Engineer: A lone tryptophan sits on a strand in this site, among loops and beside a lysine-rich helix. The target is UPF0235 protein FRD01_16450 from Microvenator marinus, and the binder is a nanobody, numbered sequentially along its chain.

Target: MSVFEAKDGGTLIRVYAAPRASKEAVIGEFDGMLKVAVKAPPVDGAANKAFEKFLGKKLGSPVTLVSGASGRRKVFWVEMDPEDVAARLA

Starting nanobody: EVQLVESGGGVVQPGGSLRLSCAASGSISSNYSMAWYRQAPGKQRELVALIGSRGRRLSADSVKGRFTISRVNAKDTVYLQMNSLRPEDTALYYCYMSQSPGGDYEDYWGQGTLVTVSS

The predicted pose of the binder on its target:
Amino acid sequence: MSVFEAKDGGTLIRVYAAPRASKEAVIGEFDGMLKVAVKAPPVDGAANKAFEKFLGKKLGSPVTLVSGASGRRKVFWVEMDPEDVAARLA
Amino acid sequence: EVQLVESGGGVVQPGGSLRLSCAASGSISSNYSMAWYRQAPGKQRELVALIGSRGRRLSADSVKGRFTISRVNAKDTVYLQMNSLRPEDTALYYCYMSQSPGGDYEDYWGQGTLVTVSS
Repeated sequence: MSVFEAKDGGTLIRVYAAPRASKEAVIGEFDGMLKVAVKAPPVDGAANKAFEKFLGKKLGSPVTLVSGASGRRKVFWVEMDPEDVAARLA
Repeated sequence: EVQLVESGGGVVQPGGSLRLSCAASGSISSNYSMAWYRQAPGKQRELVALIGSRGRRLSADSVKGRFTISRVNAKDTVYLQMNSLRPEDTALYYCYMSQSPGGDYEDYWGQGTLVTVSS
């Protein structure tokens, strides 16, 4: 599975979650996923919101968690073409 | 601020249909998403369907082909058409909106509308 997958006119973003980090950043690719760090603790609601906020700010468009609410392997969706998503998260 | 008001919940038999409405009011940006979530007793809240401001939409696999999210033109109202309802669709259904005016993330939840599917 690719890190970015076209879906329903937007893009699925496969994320490996790194909560409780000192900085919020896209770290790189890990196991076919984009490793993303946020400061929020690994309490599911807080961390999930932080990932949506961080990715939404980087992309300039609302990002929504679509699977993996309680795990480290998360999938988000954004109403953007995959090539635009890849460019902004590079 | 944005306020979300849901309506349309009720009791239906398996195989029946319902149409939920969510009216949004307040300071709505041109770049937003709206969604329906649901929460059954003892379960986590889960995404049902979402629609972006450009009209692209996504549905959860569990409801694909049965539920359709839509928006009427430039109105700030979204609908969830629920067909072929099953007992496992019984849940409190919440309207949700997210937007990033000026780069600041905001999200809003409605109070929920109850859908009960029972024979």

How do they meet?

Analyst: The structures are modelled, and every effect on binding is a computed judgement of the interface, not a measurement. The nanobody's CDR2 lies against target W77 and E79, CDR1 meets the G60–P62 loop, and CDR3 reaches the helix carrying K49, E52 and K53. Swaps are always in the nanobody, and the residues they touch are the target's.

Engineer: One mutant pairs S33→V in CDR1 with Y105→L in CDR3. S33 grazes P62 and T64, while Y105 rests on K49 and K53 and hydrogen-bonds to E52. Which way does affinity shift?

Analyst: Neither way; predicted affinity is about the same. V33 settles on P62, and L105 lies against K53, target G56 and P62. New nonpolar contact may offset the lost hydrogen bond. The parent sequence, meaning the best design so far, stays.

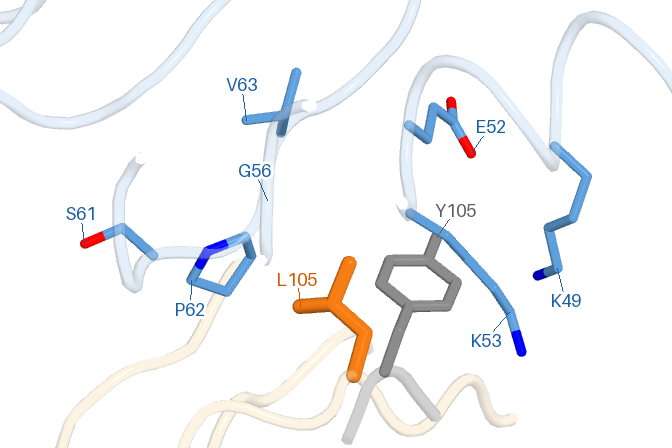
Y105→L near target K49, E52, K53 and P62, with the old side chain gray, the new one orange and target residues blue. The close-ups each come from a single predicted structure, whose polar contacts are dashed; the text goes by what most predictions agree on, which may be fewer bonds.

Engineer: In CDR2, L50 sits on T64 and W77, and the backbone of G55 bonds to E79. How would L50→F with G55→E change the interaction?

Analyst: It is predicted to weaken it greatly, and no reliable bound arrangement emerges. Phenylalanine may be too bulky, or glutamate may repel E79; the pair leaves the cause open.

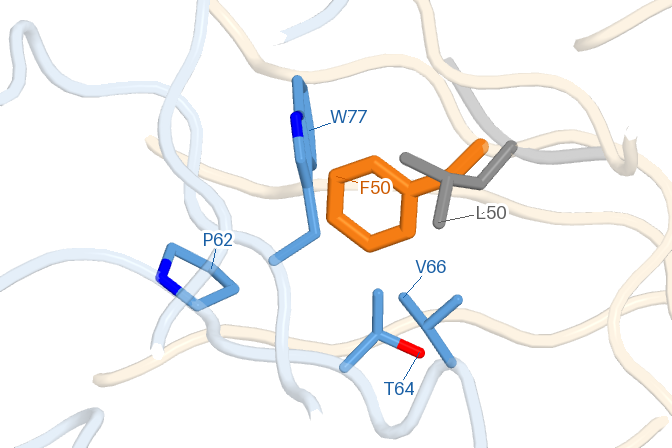
L50→F with target P62, T64, V66 and W77.

Engineer: Now S33→D with R56→H. S33 only brushes the target, but R56 in CDR2 lies across G9, W77 and E79, bonding to G9's backbone and, through its own backbone, to E79. Gain, loss or no change?

Analyst: No real change is predicted. H56 keeps that packing and the E79 bond and adds D8, though the G9 bond goes. D33 touches P62 but brings negative charge near E79. Arginine seems dispensable here.

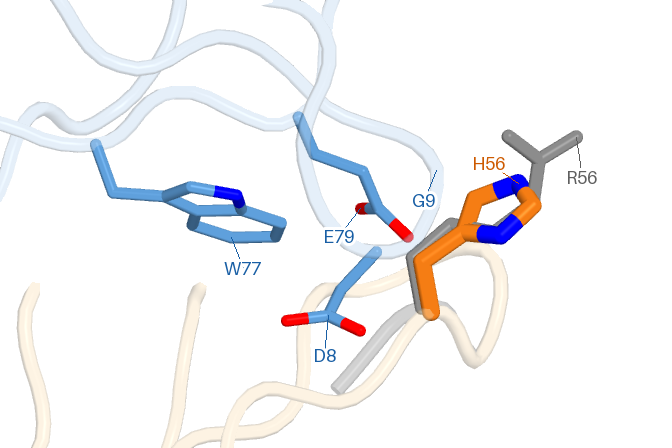
R56→H with target D8, G9, W77 and E79.

Engineer: In CDR3, S98 skims P62, and Y105 spans K49, E52 and K53. Is the mutant with S98→L and Y105→R a stronger binder?

Analyst: No, it is expected to bind about as well. L98 meets P62 and R105 forms a salt bridge with E52, but the nanobody's D107 loses its bridge to K49. One ion pair may simply replace another.

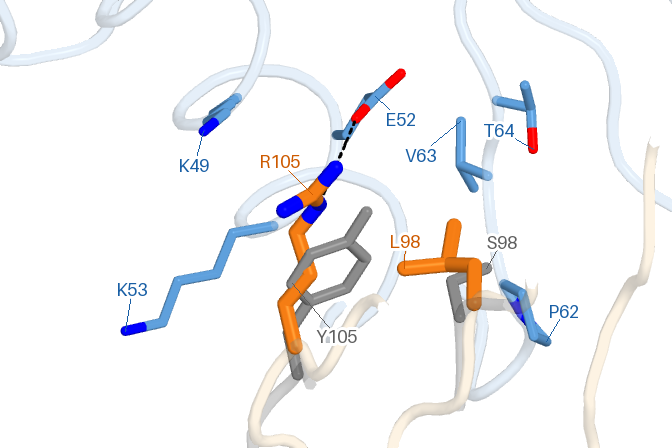
Y105→R and S98→L with target K49, E52, K53 and P62.

Engineer: R56→G alone removes the side chain lying on G9, W77 and E79. Is binding diminished?

Analyst: No, predicted binding is enhanced, and this becomes the parent sequence. The glycine keeps the backbone bond to E79, and neighbouring nanobody R57 gains a backbone-to-backbone bond with D8. Shedding bulk and gaining flexibility probably lets CDR2 fit against the target's main chain.

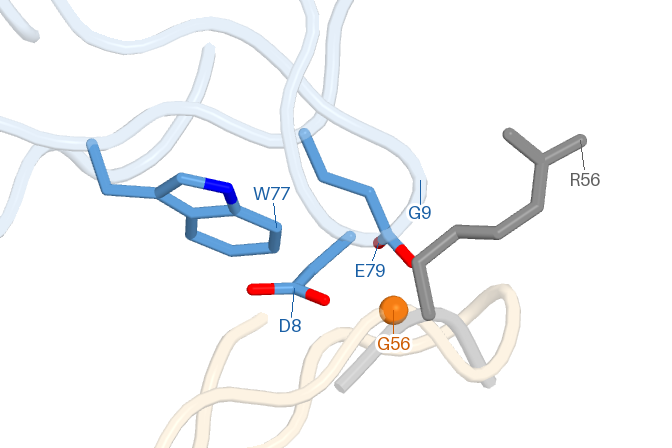
R56→G with target D8, G9, W77 and E79.

Engineer: In this parent, S33 rests on P62 and Y105 on K53. What is the net effect of S33→I with Y105→Q?

Analyst: A predicted net gain, and both are carried forward. I33 covers P62, V63 and W77, a nonpolar patch suited to a branched hydrocarbon. Q105 hydrogen-bonds to the V63 backbone, and nanobody D104 gains a salt bridge with K57. That apparently outweighs lost bonds to G60 and K49, though neither swap can take sole credit.

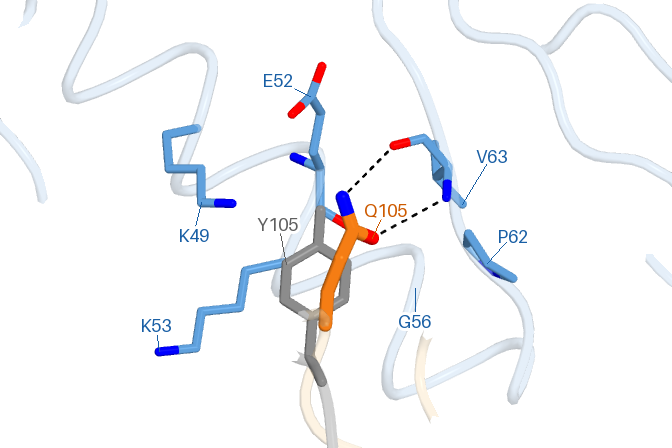
Y105→Q with target K49, E52, K53, P62 and V63.

Engineer: CDR2's R57 pairs its backbone with that of D8. In which direction does R57→T move affinity?

Analyst: In neither, by prediction, so arginine stays. Threonine makes the same main-chain bond, which likely explains why the side chain matters little.

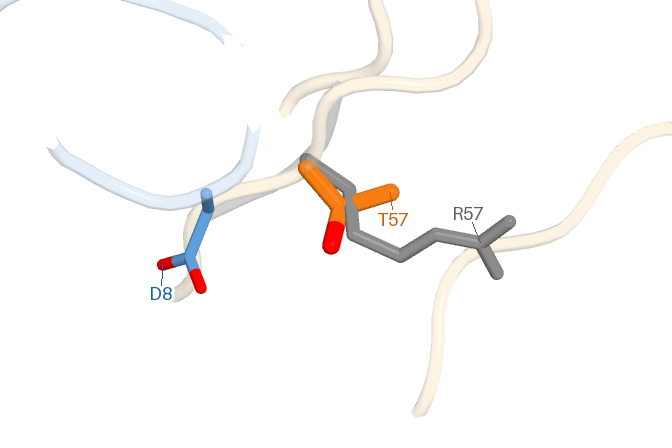
R57→T with target D8.

Engineer: I33 covers P62, V63 and W77, and D104 in CDR3 pairs with K57. How would I33→R with D104→L affect the interaction?

Analyst: It would weaken it sharply, according to the model. R33 bonds to T64 and the V63 backbone but leaves W77, and L104 finds no lasting contact. The nanobody's R54 also loses a salt bridge to E79, and Q105 its V63 bond. Charge on a nonpolar patch and the missing K57 partner are both plausible causes.

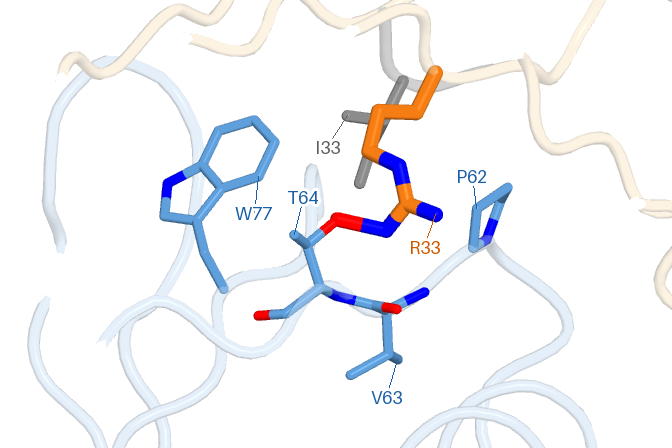
I33→R with target P62, V63, T64 and W77.

Engineer: G103 in CDR3 just reaches K57. Gain, loss or no change from G103→Y?

Analyst: No change is predicted, and glycine stays. The tyrosine has no consistent partner. The D104–K57 bridge and Q105–V63 bond disappear while nanobody N31 regains its bond to G60, so the changes may balance, or those CDR3 contacts may be individually expendable.

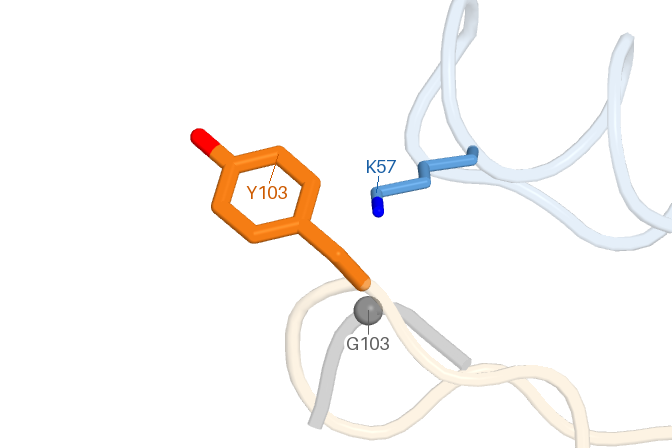
G103→Y with target K57.

Engineer: Also in CDR3, S98 lightly touches P62, and S100 grazes S61 and P62. Does S98→T with S100→M make a stronger binder?

Analyst: Yes, predicted stronger, and both join the parent sequence. M100 lies over target G56, S61 and P62, and Q105 now leans on P62 too. T98 remains marginal. Flexible methionine plausibly covers surface that serine cannot reach, although the swaps are not separated.

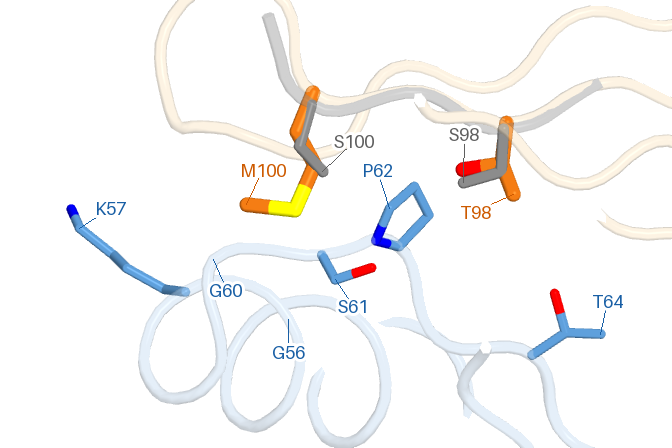
S100→M and S98→T with target G56, S61, P62 and T64.

Engineer: L50 now rests on W77, and G103 still brushes K57. Is binding diminished by L50→Y with G103→R?

Analyst: Yes, heavily, in the prediction. Y50 touches V66 and W77, while R103 hardly engages K57 and the D104 bridge is lost. The ring could crowd the strands, or arginine could be unwelcome beside a lysine.

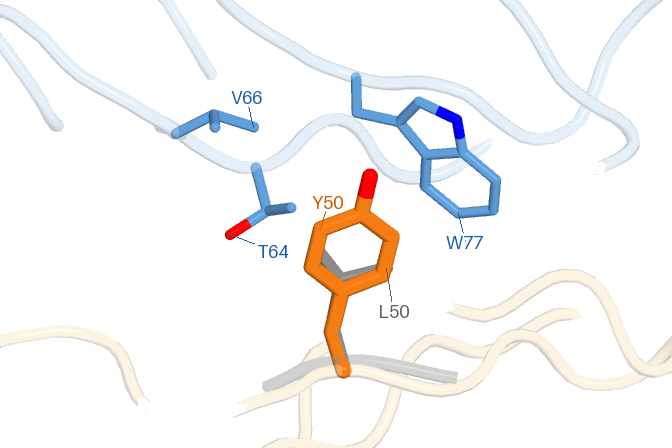
L50→Y with target T64, V66 and W77.

Engineer: N31 in CDR1 hydrogen-bonds to S61, and L50 contacts W77. What is the net effect of N31→L with L50→V?

Analyst: A predicted net loss. L31 cannot make that bond and only skims G60 and P62. V50 still reaches W77, but with a shorter side chain. Either the lost bond or a looser fit could be responsible.

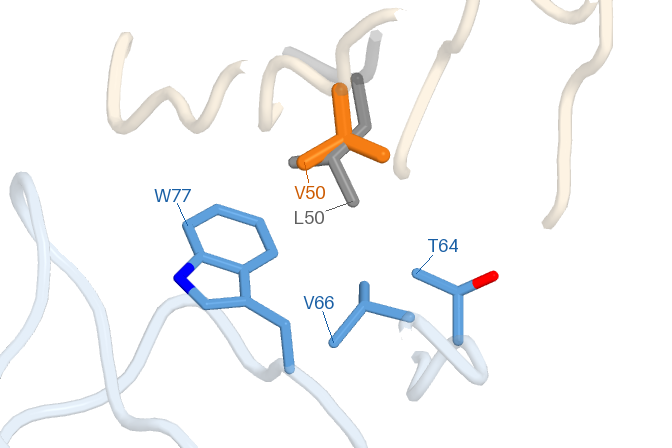
L50→V with target T64, V66 and W77.

Engineer: R57 holds D8 through its backbone, while Q105 touches P62 and bonds to V63's backbone. Where does R57→T with Q105→R take affinity?

Analyst: It is expected to stay level, so the parent stands. Both hydrogen bonds survive, and R105 trades P62 contact for a salt bridge with E52. That bridge again brings no evident benefit, perhaps because the surrounding lysines disfavor added positive charge.

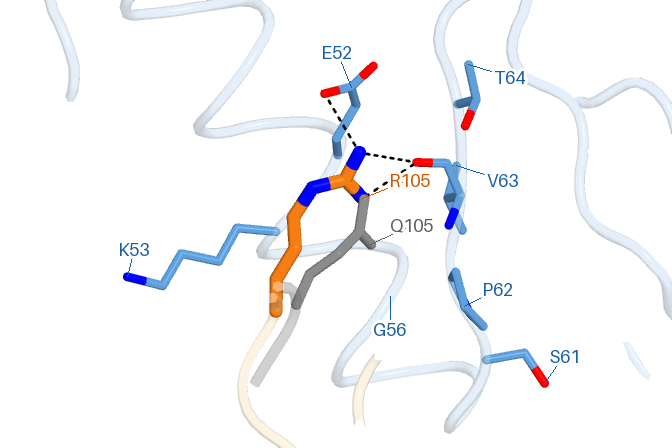
Q105→R with target E52, K53, P62 and V63.

Engineer: How would I33→Y with D104→E alter the interaction, given I33's contact with P62, V63 and W77, and D104's bridge to K57?

Analyst: It is predicted to weaken it. E104 keeps the bridge. Y33 retains P62 and W77 and bonds to S61 and the backbones of P62 and E79, but leaves V63. Those extra bonds don't explain a loss; the ring may fit less well than isoleucine, though the longer acid could contribute.

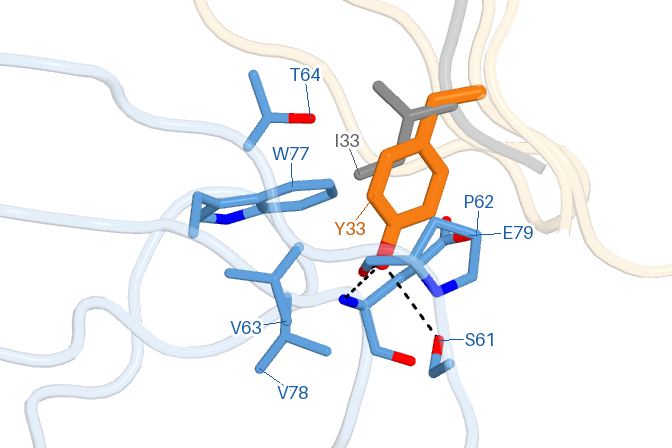
I33→Y with target S61, P62, V63, W77 and E79.

Engineer: In CDR3, Y96 sits at the fringe of E52 and T64, and M100 covers target G56, S61 and P62. Gain, loss or no change from Y96→S with M100→Q?

Analyst: No change in predicted binding, and neither is kept. S96 falls out of contact. Q100 still lies on S61 and P62, and bonds to the backbones of target G56 and S61. Reach may matter more here than hydrophobicity.

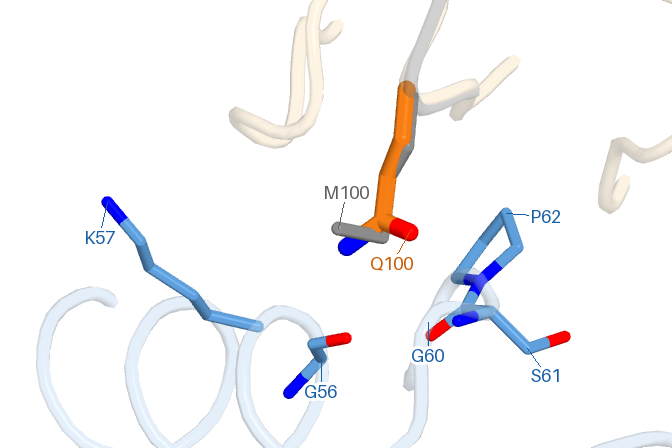
M100→Q with target G56, S61 and P62.

Engineer: CDR2's G52 makes only glancing contact with W77 and E79. Is the G52→N mutant a stronger binder?

Analyst: No, it is modelled as weaker. N52 presses on both and bonds to G9's backbone, but nanobody R54 and G55 each lose a bond to E79, and I33 leaves W77. A side chain here seems to wedge the loop away from its partners.

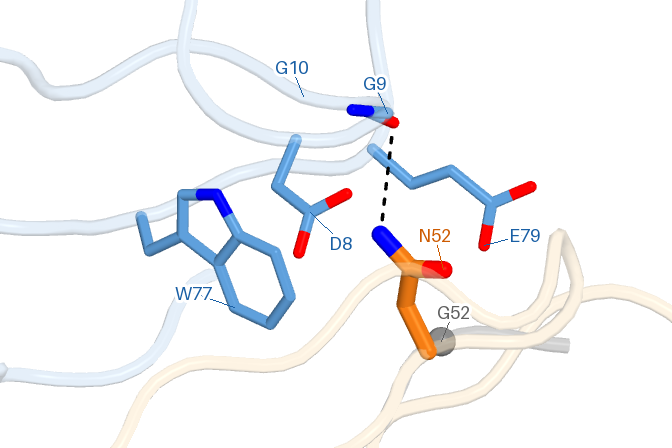
G52→N with target G9, W77 and E79.

Engineer: N31 bonds to S61, and I33 lies on P62, V63 and W77. Is binding diminished by N31→H with I33→V?

Analyst: Yes, the prediction is lower. H31 loses the bond and merely brushes P62, while V33 only skims P62, T64 and W77. Both CDR1 contacts loosen, and either could account for the drop.

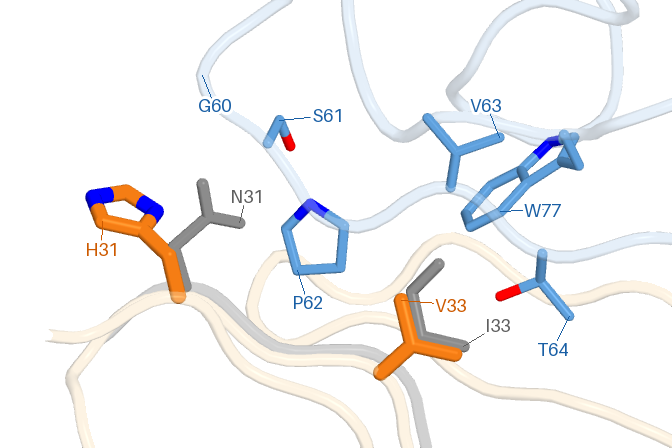
I33→V and N31→H with target S61, P62, V63 and W77.

Engineer: What is the net effect of L50→Y alone, replacing the leucine on W77?

Analyst: A large predicted loss. Y50 bonds to T64 and the L65 backbone and lies on T64 and V66, but abandons W77, and nanobody framework residue L47 loses V66. Tyrosine alone is therefore enough to do the damage. With the phenylalanine and valine mutants, this suggests a space fitted to leucine.

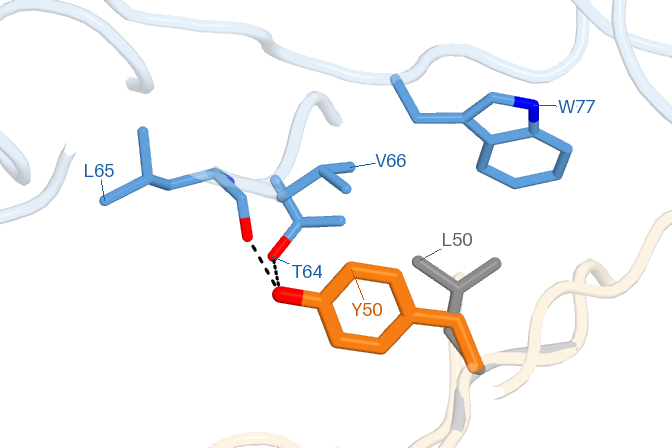
L50→Y with target T64, L65, V66 and W77.

Engineer: Which design is best overall?

Analyst: The one carrying S33→I, R56→G, S98→T, S100→M and Y105→Q. It is predicted to bind far better than the start, with a confidently modelled interface.

Final nanobody: EVQLVESGGGVVQPGGSLRLSCAASGSISSNYIMAWYRQAPGKQRELVALIGSRGGRLSADSVKGRFTISRVNAKDTVYLQMNSLRPEDTALYYCYMTQMPGGDQEDYWGQGTLVTVSS

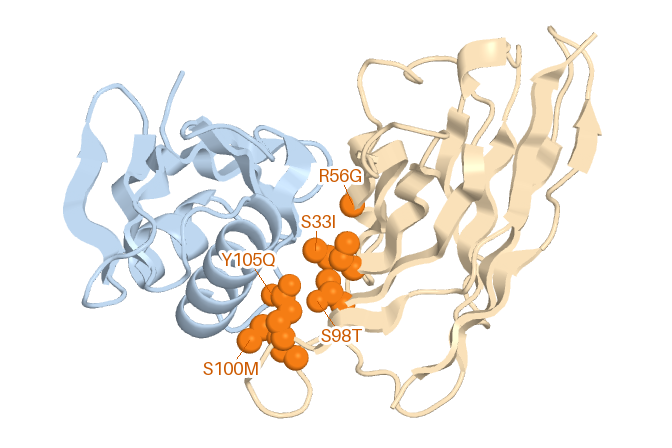
The whole final complex, with the target pale blue, the nanobody pale orange and side chains that differ from the start as orange spheres.

Engineer: So what does this target want from a binder?

Analyst: The predictions favor mid-sized aliphatic side chains on the target's P62, V63, V66 and W77: isoleucine at nanobody position 33 and leucine at 50, supported by L47 and L58. They favor a CDR2 that bonds through its backbone to target E79 and D8, with glycines at 52 and 56, while 57 accepts arginine or threonine.

Around the target's G60–V63 stretch, they favor asparagine at 31, a long neutral side chain such as methionine or glutamine at 100, and glutamine or arginine at 105 to reach the V63 backbone. Aspartate at 104 pairs with target K57, though that bridge is not always needed.

They argue against aromatic rings at 50, added bulk at 52 and, less certainly because those swaps come in pairs, replacing I33 or N31. Extra hydrogen bonds bring no predicted benefit when they displace the packing on W77 or the backbone bonds to E79.